Target, a mycothiol acetyltransferase from Eubacteriales, or possibly one domain of it: MGVRTANIEDVGAMSRVHSRAWKKAYTDFISAEYLENMSEDGWIPLFARALKENIHEAAVFELEGRITGTITFGQTAAINSVTAETAPGTTANAGEIISLYVLPEYWSGKQGYELMKFAVERLKQQGYTSCFLWVIQKNERAVRFYRRFGFKSTGELITVRFAGRPVIEEKYVLTFG
Starting binder, a 63-residue minibinder: MSLNRLMQVYTMAYAQTIVEEQPETTREERQAELREVFAGIILTEEDSEDHFAMIDELLEALS

Here is the predicted structure of the unmutated complex.
């Protein structure tokens, strides 16, 4: 099958994909204790509310009845819009790829590419001229994937701490053209 | 991907909704509601210090 818009019946699978990808991808960045104790169902209420309230768009990759990947994307407020105005180094007409996760057993497949392609096409159709994402700078597999897809580093960095020591995240941009 | 970007997006959206739809609630009640929304993914306060600080800043800005 392939990529399709997510619906409310997908939130359980979306939460499991999110959790299982974290357990494999983030062993170097998040405490082992957090990853070990993380619930596979922890994201269900958040995803359900986000879909109901149209917080962002979401899509899933379905293969033989199984959801193997998920992507969330759309227009978002700048991270510092609450506390202070960001320098406008980013394009004002940009969408965001907020999350992209694939079950680890499918990382060598096309799921990530097809999910990203779907989101980018949706953002183009909505009139955005670019999209951006934040990625852990030292997550080499993810950075390689985004660069191969066409994203380029902006050089913009932020320090993030969640369930462990601080990590540096870097903003990447794909200009539609 | 980012470790906390999805949580930030949800926190901003849900705080806005709470303030707009429940204007009579106290800041403490709003904090409790936002913390409960994320209870499934925030296991200890040490895991989520940045998130709790963001909640406090956001609610102050919206007040």
């Amino acid at each position: 099958m392939g990529v399709r818009t997510a619906n409310i019946e997908d939130v359980g699978a979306m939460s499991r994909v999110h959790s299982r990808a974290w357990k494999k991808a983030y062993t170097d960045f998040i405490s082992a204790e957090y990853l070990e104790n993380m619930s596979e169902d922890g994201w269900i209420p958040l995803f359900a509310r986000a879909l109901k309230e149209n917080i962002h768009e979401a899509a899933v990759f379905e293969l033989e009845g199984r959801i193997t990947g998920t992507i969330t994307f759309g227009q978002t407020a700048a991270i510092n819009s609450v506390t202070a105005e960001t320098a406008p180094g980013t394009t004002a007409n940009a969408g965001e790829i907020i999350s992209l996760y694939v079950l680890p057993e499918y990382w060598s497949g096309k799921q990530g590419y097809e999910l990203m392609k779907f989101a980018v096409e949706r953002l183009k159709q909505q009139g955005y001229t670019s999209c951006f994402l934040w990625v852990i700078q030292k997550n080499e597999r993810a950075v390689r994937f985004y660069r191969r897809f066409g994203f380029k580093s902006t050089g913009e960095l932020i320090t993030v701490r969640f369930a462990g020591r601080p990590v540096i995240e870097e903003k990447y941009v794909l200009t539609f053209g | 991907m980012s470790l906390n970007r999805l949580m930030q997006v949800y926190t901003m959206a849900y705080a806005q909704t709470i303030v707009e739809e429940q204007p009579e609630t106290t800041r403490e009640e709003r904090q409790a509601e936002l913390r409960e929304v994320f209870a499934g993914i925030i296991l200890t306060e040490e895991d989520s210090e940045d998130h709790f600080a963001m909640i406090d800043e956001l609610l102050e800005a919206l007040s």

Mycothiol acetyltransferase catalyzes the last step in making mycothiol, a protective bacterial thiol. The modelled binding site has three regions. One is a greasy, aromatic patch on target helices, with W43, L46, F47, A50 and I55, edged by R49, E53 and H56. The second is a strand region containing E96, I98 to Y101 and W134 to I136. The third is a loop around R161 to G164. The binder's first helix covers the greasy patch, its N-terminal loop runs along the strands, and the start of its third helix meets the R161 loop. Everything here, structures and outcomes alike, is a model-based prediction; no effect has been tested at the bench.

### Y10F/M12Y/S48A

The first design changes two residues on the binder's first helix and one on its third. Y10 sits in the greasy patch against the target's W43, L46, F47, A50, I55 and H56, and also hydrogen-bonds to H56. M12 packs against V82, and S48 has no steady contact. The design is predicted to boost binding, so all three replacements carry forward. F10 keeps L46 and I55, adds R49 and gives up the H56 bond, while Y12 now lies on A77, A78 and I79. The broader aromatic surface at position 12 may help, though the three changes are not separated.

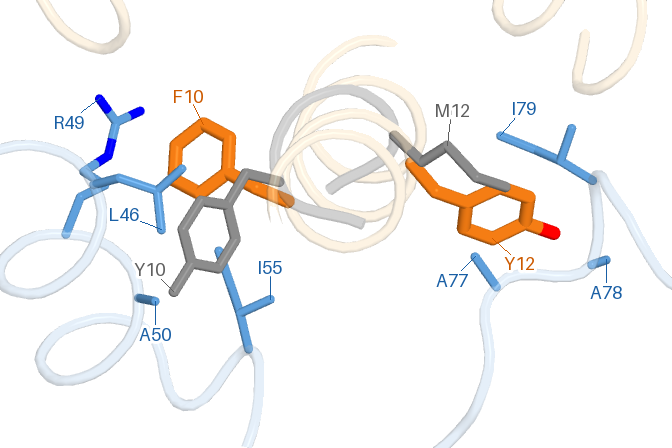
Close-up of Y10F and M12Y, with the old side chains gray, the new ones orange and the target's residues blue, including L46, R49, I55, A78 and I79. Throughout, dashed lines are the polar contacts of just the one model drawn; the text follows the consensus of the predictions, so the two can differ.

### E36Y/I42L

Both positions lie at the edge of the interface. In the current lead, E36 on the second helix only brushes the target's P45, and I42 in the following loop only grazes F162. The modelled interaction gets weaker, and the current lead stays. Neither Y36 nor L42 makes a steady contact. Elsewhere, I41 lets go of L46 while L3 gains F162, a mixed picture that does not really explain the loss.

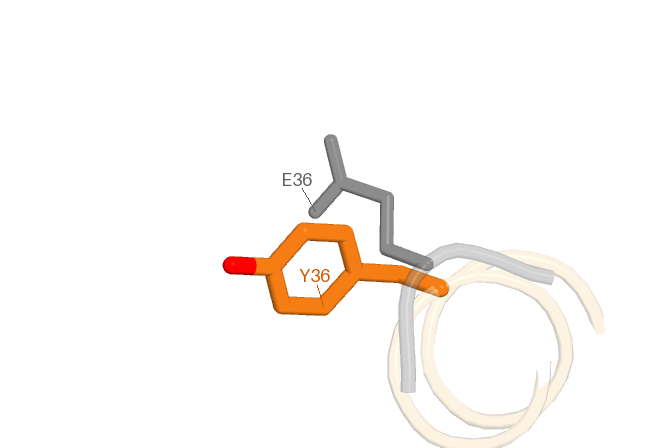
Close-up of E36Y, where no target residue is close enough to be drawn.

### R5H/M7L/V9F

These three replacements share the first helix. R5 forms a salt bridge with the target's E96, hydrogen-bonds to T76 and packs against W134. M7 rests on F162, and V9 on I98. Predicted affinity decreases sharply, and the lead is unchanged. H5 keeps only W134, and L7 has little hold on F162. F9 gains I55, H56, T76 and A77 while keeping I98, yet L6 loses L46 and F47. A likely contributor is the missing charge pair with E96, since histidine is mostly neutral near physiological pH.

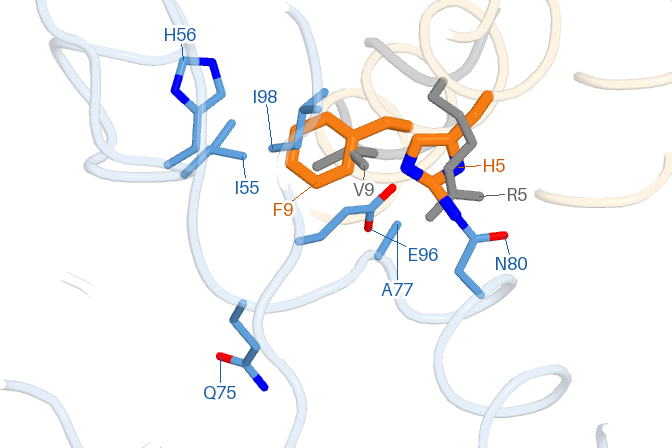
Close-up of R5H and V9F, with target residues including I55, H56, A77, E96 and I98.

### F10G/E33L

F10 packs against the target's L46, R49 and I55. The binder's E33, on its second helix, forms a salt bridge with the same R49. This design underperforms the current lead in silico by a wide margin and is dropped. Neither G10 nor L33 has a steady contact, and V37 and I41 also let go of L46. The design probably suffers from an emptied greasy patch and an unpaired R49, but the two losses cannot be weighed separately.

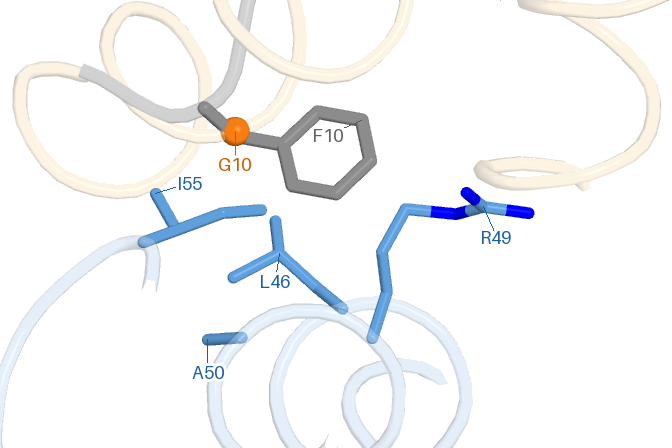
Close-up of F10G, with L46, R49, A50 and I55 of the target.

### F10Y/I42G

Here tyrosine returns at position 10, in place of the phenylalanine on L46, R49 and I55, while the loop residue I42, which just grazes F162, becomes glycine. The design is predicted to diminish binding, and F10 and I42 remain in the lead. Y10 still packs against L46 and R49 and now hydrogen-bonds to R49, but it loses I55. G42 barely reaches the target's Y34. Glycine removes a greasy side chain and loosens the loop, which may account for part of the drop.

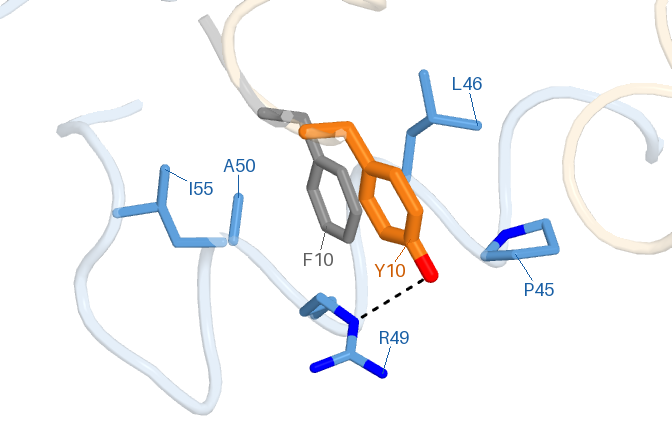
Close-up of F10Y, with P45, L46, R49, A50 and I55 of the target.

### S2P/D47P

Both sites receive proline. S2 pairs backbone to backbone with the target's W134, packs against it and hydrogen-bonds to E169. D47, on the third helix, packs against F162, and its side chain bonds to the backbone of A163. Predicted affinity falls heavily, and neither replacement is kept. P2 still touches W134 but has lost both hydrogen bonds, and P47 merely packs against A163. Proline has no backbone N–H and no polar side chain, so it is probably a poor substitute at both positions.

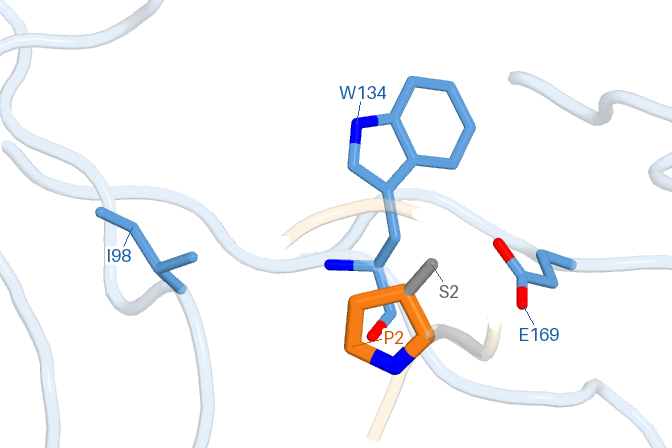
Close-up of S2P, with I98, W134 and E169 of the target.

### S2V/F10L/L43G

This design touches three regions: S2 at W134 and E169, F10 at L46, R49 and I55, and L43, a loop residue lying against the target's Y34 and N37. The modelled interaction becomes much weaker, and the lead stands. The whole binder shifts. V2 ends up against E85 with a backbone pairing to R161, M1 loses its bond to Y26, L10 packs against W43 and L46, and G43 keeps just a backbone bond to N37. Valine cannot replace the serine hydroxyl, which may help unseat the N-terminus, but the trigger for the shift cannot be assigned.

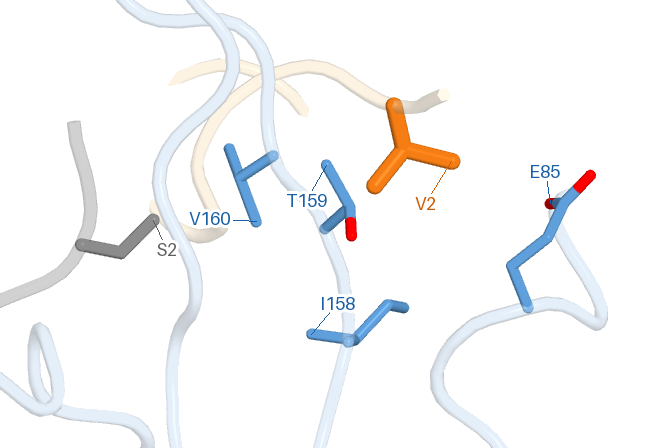
Close-up of S2V, with the old binder laid onto the new pose, near E85, I158, T159 and V160 of the target.

### M1Y/V9Y/F10W

Three larger aromatic side chains enter together. M1 packs against the target's I97, S99, L100, Y101 and Y146, and its backbone bonds to Y26. V9 touches I98, and F10 covers L46, R49 and I55. The design falls far behind the current lead in silico. Yet contacts are plentiful: Y1 keeps the Y26 bond, Y9 reaches H56, T76 and A77 and bonds to the backbone of Q75, and W10 covers W43, L46 and F47 and bonds to H56. The cost may be crowding, as the neighboring L6 loses W43 and L46.

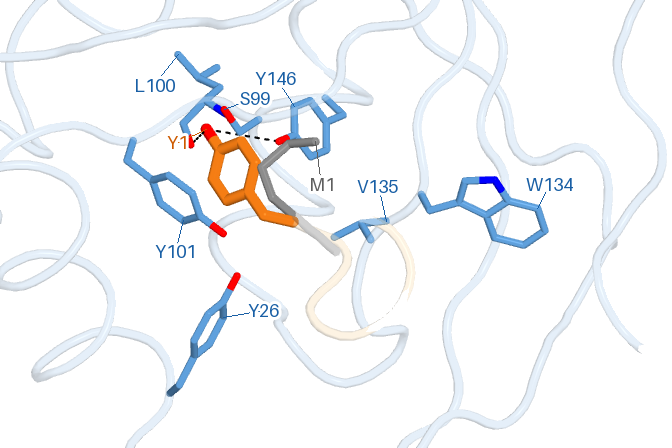
Close-up of M1Y, with target residues including Y26, S99, L100, Y101 and Y146.

### F10Y/Y14F

Position 10 becomes tyrosine again, this time with phenylalanine one helical turn along. F10 lies on the target's L46, R49 and I55, while Y14 barely reaches R49. This design outperforms the current lead in silico, and both replacements carry forward with Y12 and A48. Y10 settles over W43, L46, F47, A50, I55 and H56 and bonds to H56; F14 packs against R49, A50 and E53. Losing the hydroxyl at position 14 plausibly suits this mostly greasy contact, though the pair was changed together.

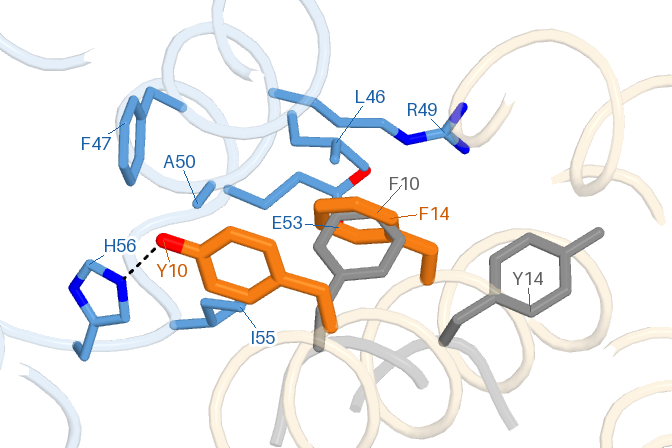
Close-up of F10Y and Y14F, with target residues including L46, F47, R49, A50, E53 and H56.

### Y12R/A13G/F52Y

Y12 packs against the target's A78 and I79, and its side chain bonds to the backbone of A78. A13 packs against I55, and F52 on the third helix has no steady contact. Predicted affinity is essentially unchanged, so the lead keeps its original three residues. R12 only brushes N80, G13 only brushes E53 and I55, and Y52 touches nothing steadily. The contacts do not show why these losses cost so little.

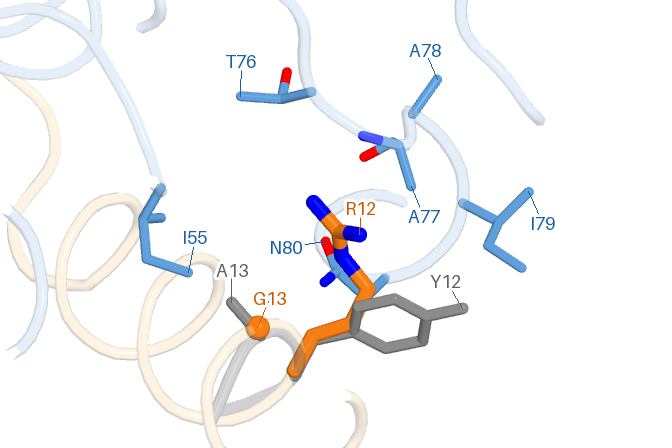
Close-up of Y12R and A13G, with target residues including I55, A77, A78, I79 and N80.

### M1F/Y10R

M1 packs against the target's S99, L100, Y101 and Y146 and makes backbone bonds to Y26 and I136. Y10 fills the aromatic patch and bonds to H56. The design is predicted to bind far less well, and the lead holds. The model no longer places the binder reliably, so no new contacts can be read. Arginine's charge is probably unwelcome among W43, L46 and F47, but M1F was changed at the same time.

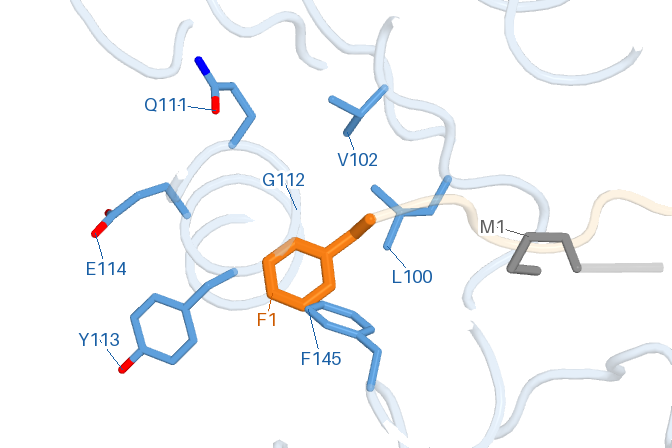
Close-up of M1F, with the variant laid onto the earlier design's pose, near target residues including L100, V102, Y113 and F145.

### F14Y/D47E

F14 packs against the target's R49, A50 and E53. D47 packs against F162, and its side chain bonds to the backbone of A163. Predicted affinity drops steeply, and both original residues stay. E47 looks well placed, bonding to the backbones of A163 and G164 and touching R161 and F162. Y14, by contrast, has no steady contact, and Y10 loses W43 and F47. The added hydroxyl at position 14 may be the problem, but E47 is not cleared.

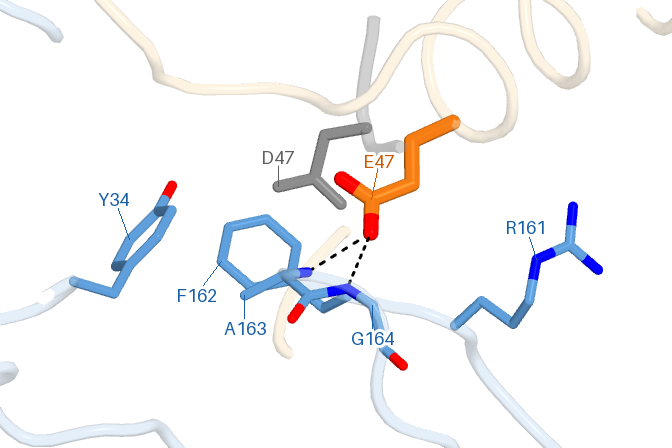
Close-up of D47E, with Y34, R161, F162, A163 and G164 of the target.

### M1F/G40L/I41W

M1 anchors the N-terminus as before. G40 scarcely touches the target's G42, while I41 packs against W43 and L46 and makes a backbone bond to Y34. The modelled interaction weakens greatly, and nothing is carried forward. F1 keeps L100, Y101, Y146 and the I136 pairing but loses the Y26 bond. L40 gains G42 and P45. W41 adds F162 but loses its bond to Y34, and Y10 loses W43. The extra bulk may push neighboring parts out of place.

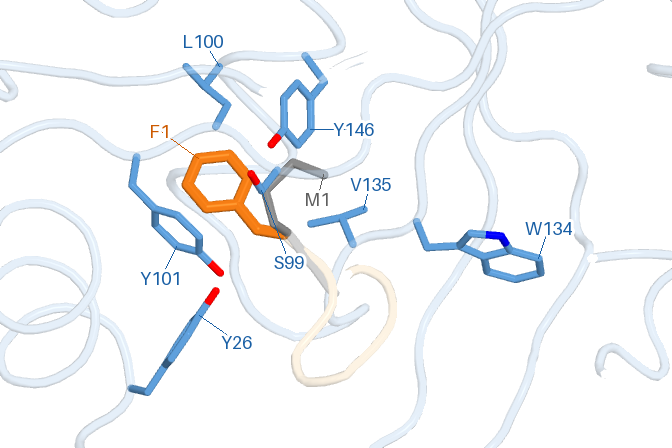
Close-up of M1F, with target residues including Y26, S99, L100, Y101 and Y146.

### S2N/F14E/I41T

S2 holds W134 and E169 of the target, F14 covers R49, A50 and E53, and I41 packs against W43 and L46 with a backbone bond to Y34. This design trails the current lead by a large margin in silico. N2 keeps the W134 pairing but loses E169. E14 forms a salt bridge with R49 yet leaves A50 and E53, and T41 hardly touches L46. One new charge pair probably does not repay the lost greasy contact.

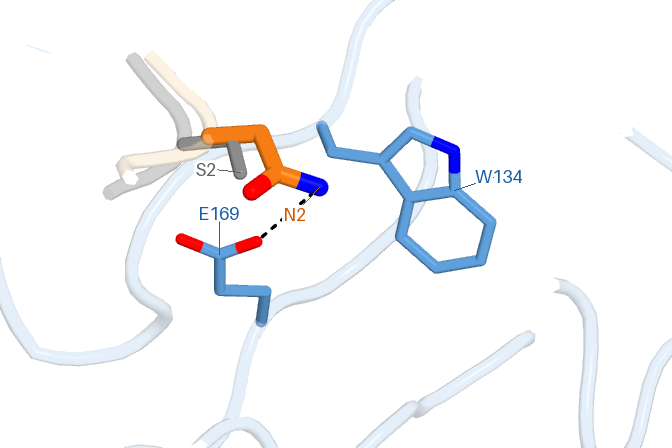
Close-up of S2N, with W134 and E169 of the target.

### V37L/I41V/D47S

V37 packs against the target's P45 and L46, I41 against W43 and L46, and D47 against F162 while bonding to the backbone of A163. Predicted affinity decreases, and the lead remains. L37 trades P45 for R49, and V41 keeps all of I41's contacts. S47 touches Y34 and A163 but loses its hydrogen bond. That missing bond is a reasonable suspect, since serine is shorter than aspartate and uncharged.

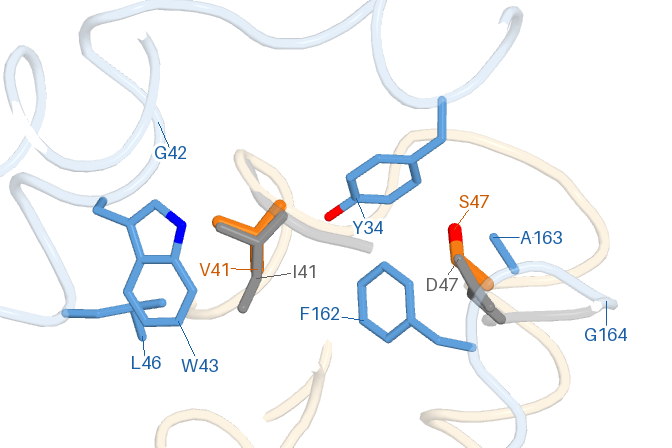
Close-up of I41V and D47S, with target residues including Y34, W43, L46, F162 and A163.

### M1Q/R5I/L43R

M1 anchors the strand end of the interface. R5 now bonds to the target's N80 and keeps its salt bridge with E96, and L43 packs against Y34, N37 and M38. The design is predicted to lower binding severely and is set aside. Q1 gains side-chain bonds to Y146 and the backbone of L100 but loses Y26. I5 touches only I98, and R43 only Y34. Leaving E96 without its positive partner is a likely cost, one of several possible here.

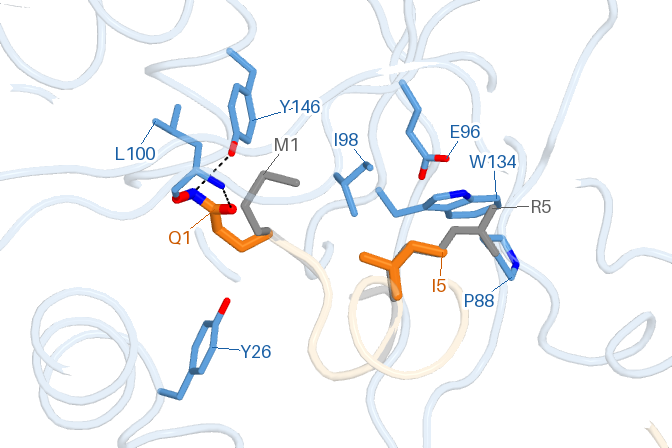
Close-up of M1Q and R5I, with target residues including Y26, E96, I98, L100 and Y146.

### R5K/F14E

R5 pairs with the target's E96 and bonds to N80, while F14 covers R49, A50 and E53. The modelled interaction is again much weaker, and neither replacement is accepted. K5 keeps the salt bridge with E96 but loses N80. E14 pairs with R49 and leaves A50 and E53. A negative charge beside E53 is probably unfavorable, though the loss at N80 may also count.

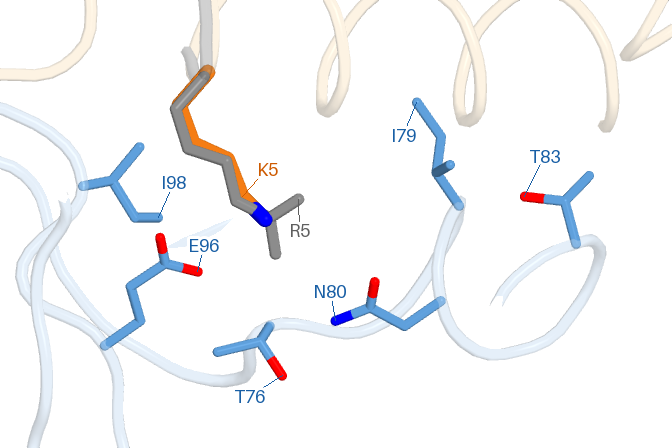
Close-up of R5K, with target residues including T76, I79, N80, E96 and I98.

The best design is therefore the one carrying M12Y/Y14F/S48A relative to the start, with Y10 restored. Its predicted binding is far stronger than the starting binder's.

Final binder: MSLNRLMQVYTYAFAQTIVEEQPETTREERQAELREVFAGIILTEEDAEDHFAMIDELLEALS

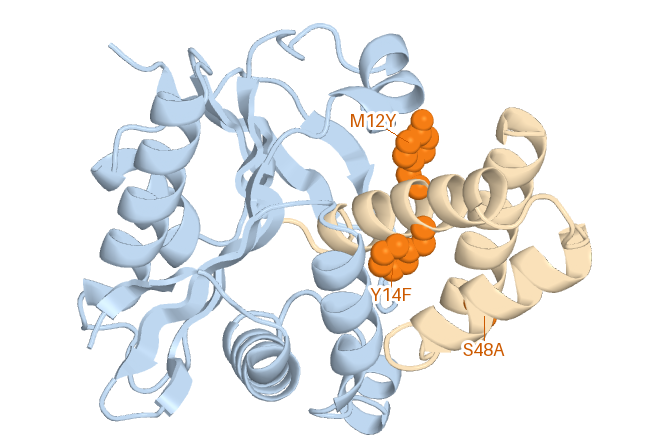
The whole final complex, with the target pale blue, the binder pale orange and the side chains that differ from the start shown as orange spheres.

### What this target wants

The predictions favor a binder whose first helix fills the patch around W43, L46, F47 and I55. Position 10 calls for an aromatic of moderate size: tyrosine and phenylalanine both appear in improved designs, while glycine, leucine, tryptophan and arginine appear only in much weaker ones. Position 14 favors phenylalanine over tyrosine or glutamate. Position 12 is more forgiving, since arginine there, alongside two other changes, does about as well as tyrosine.

Around the patch, polar anchors matter. Position 5 seems to want arginine, facing E96 and N80; histidine, isoleucine and lysine all come with large losses. S2 suits W134 and E169, and M1 suits the pocket of L100, Y101 and Y146, with no substitute at either holding up. D47 appears best kept for its bond to the A163 backbone, and I41 and L43 for their greasy contacts near Y34.

What to avoid is proline at positions 2 and 47, charge within the greasy patch, and extra bulk where the fit is already close. Most of these replacements were made in combination, so each position's own share remains uncertain.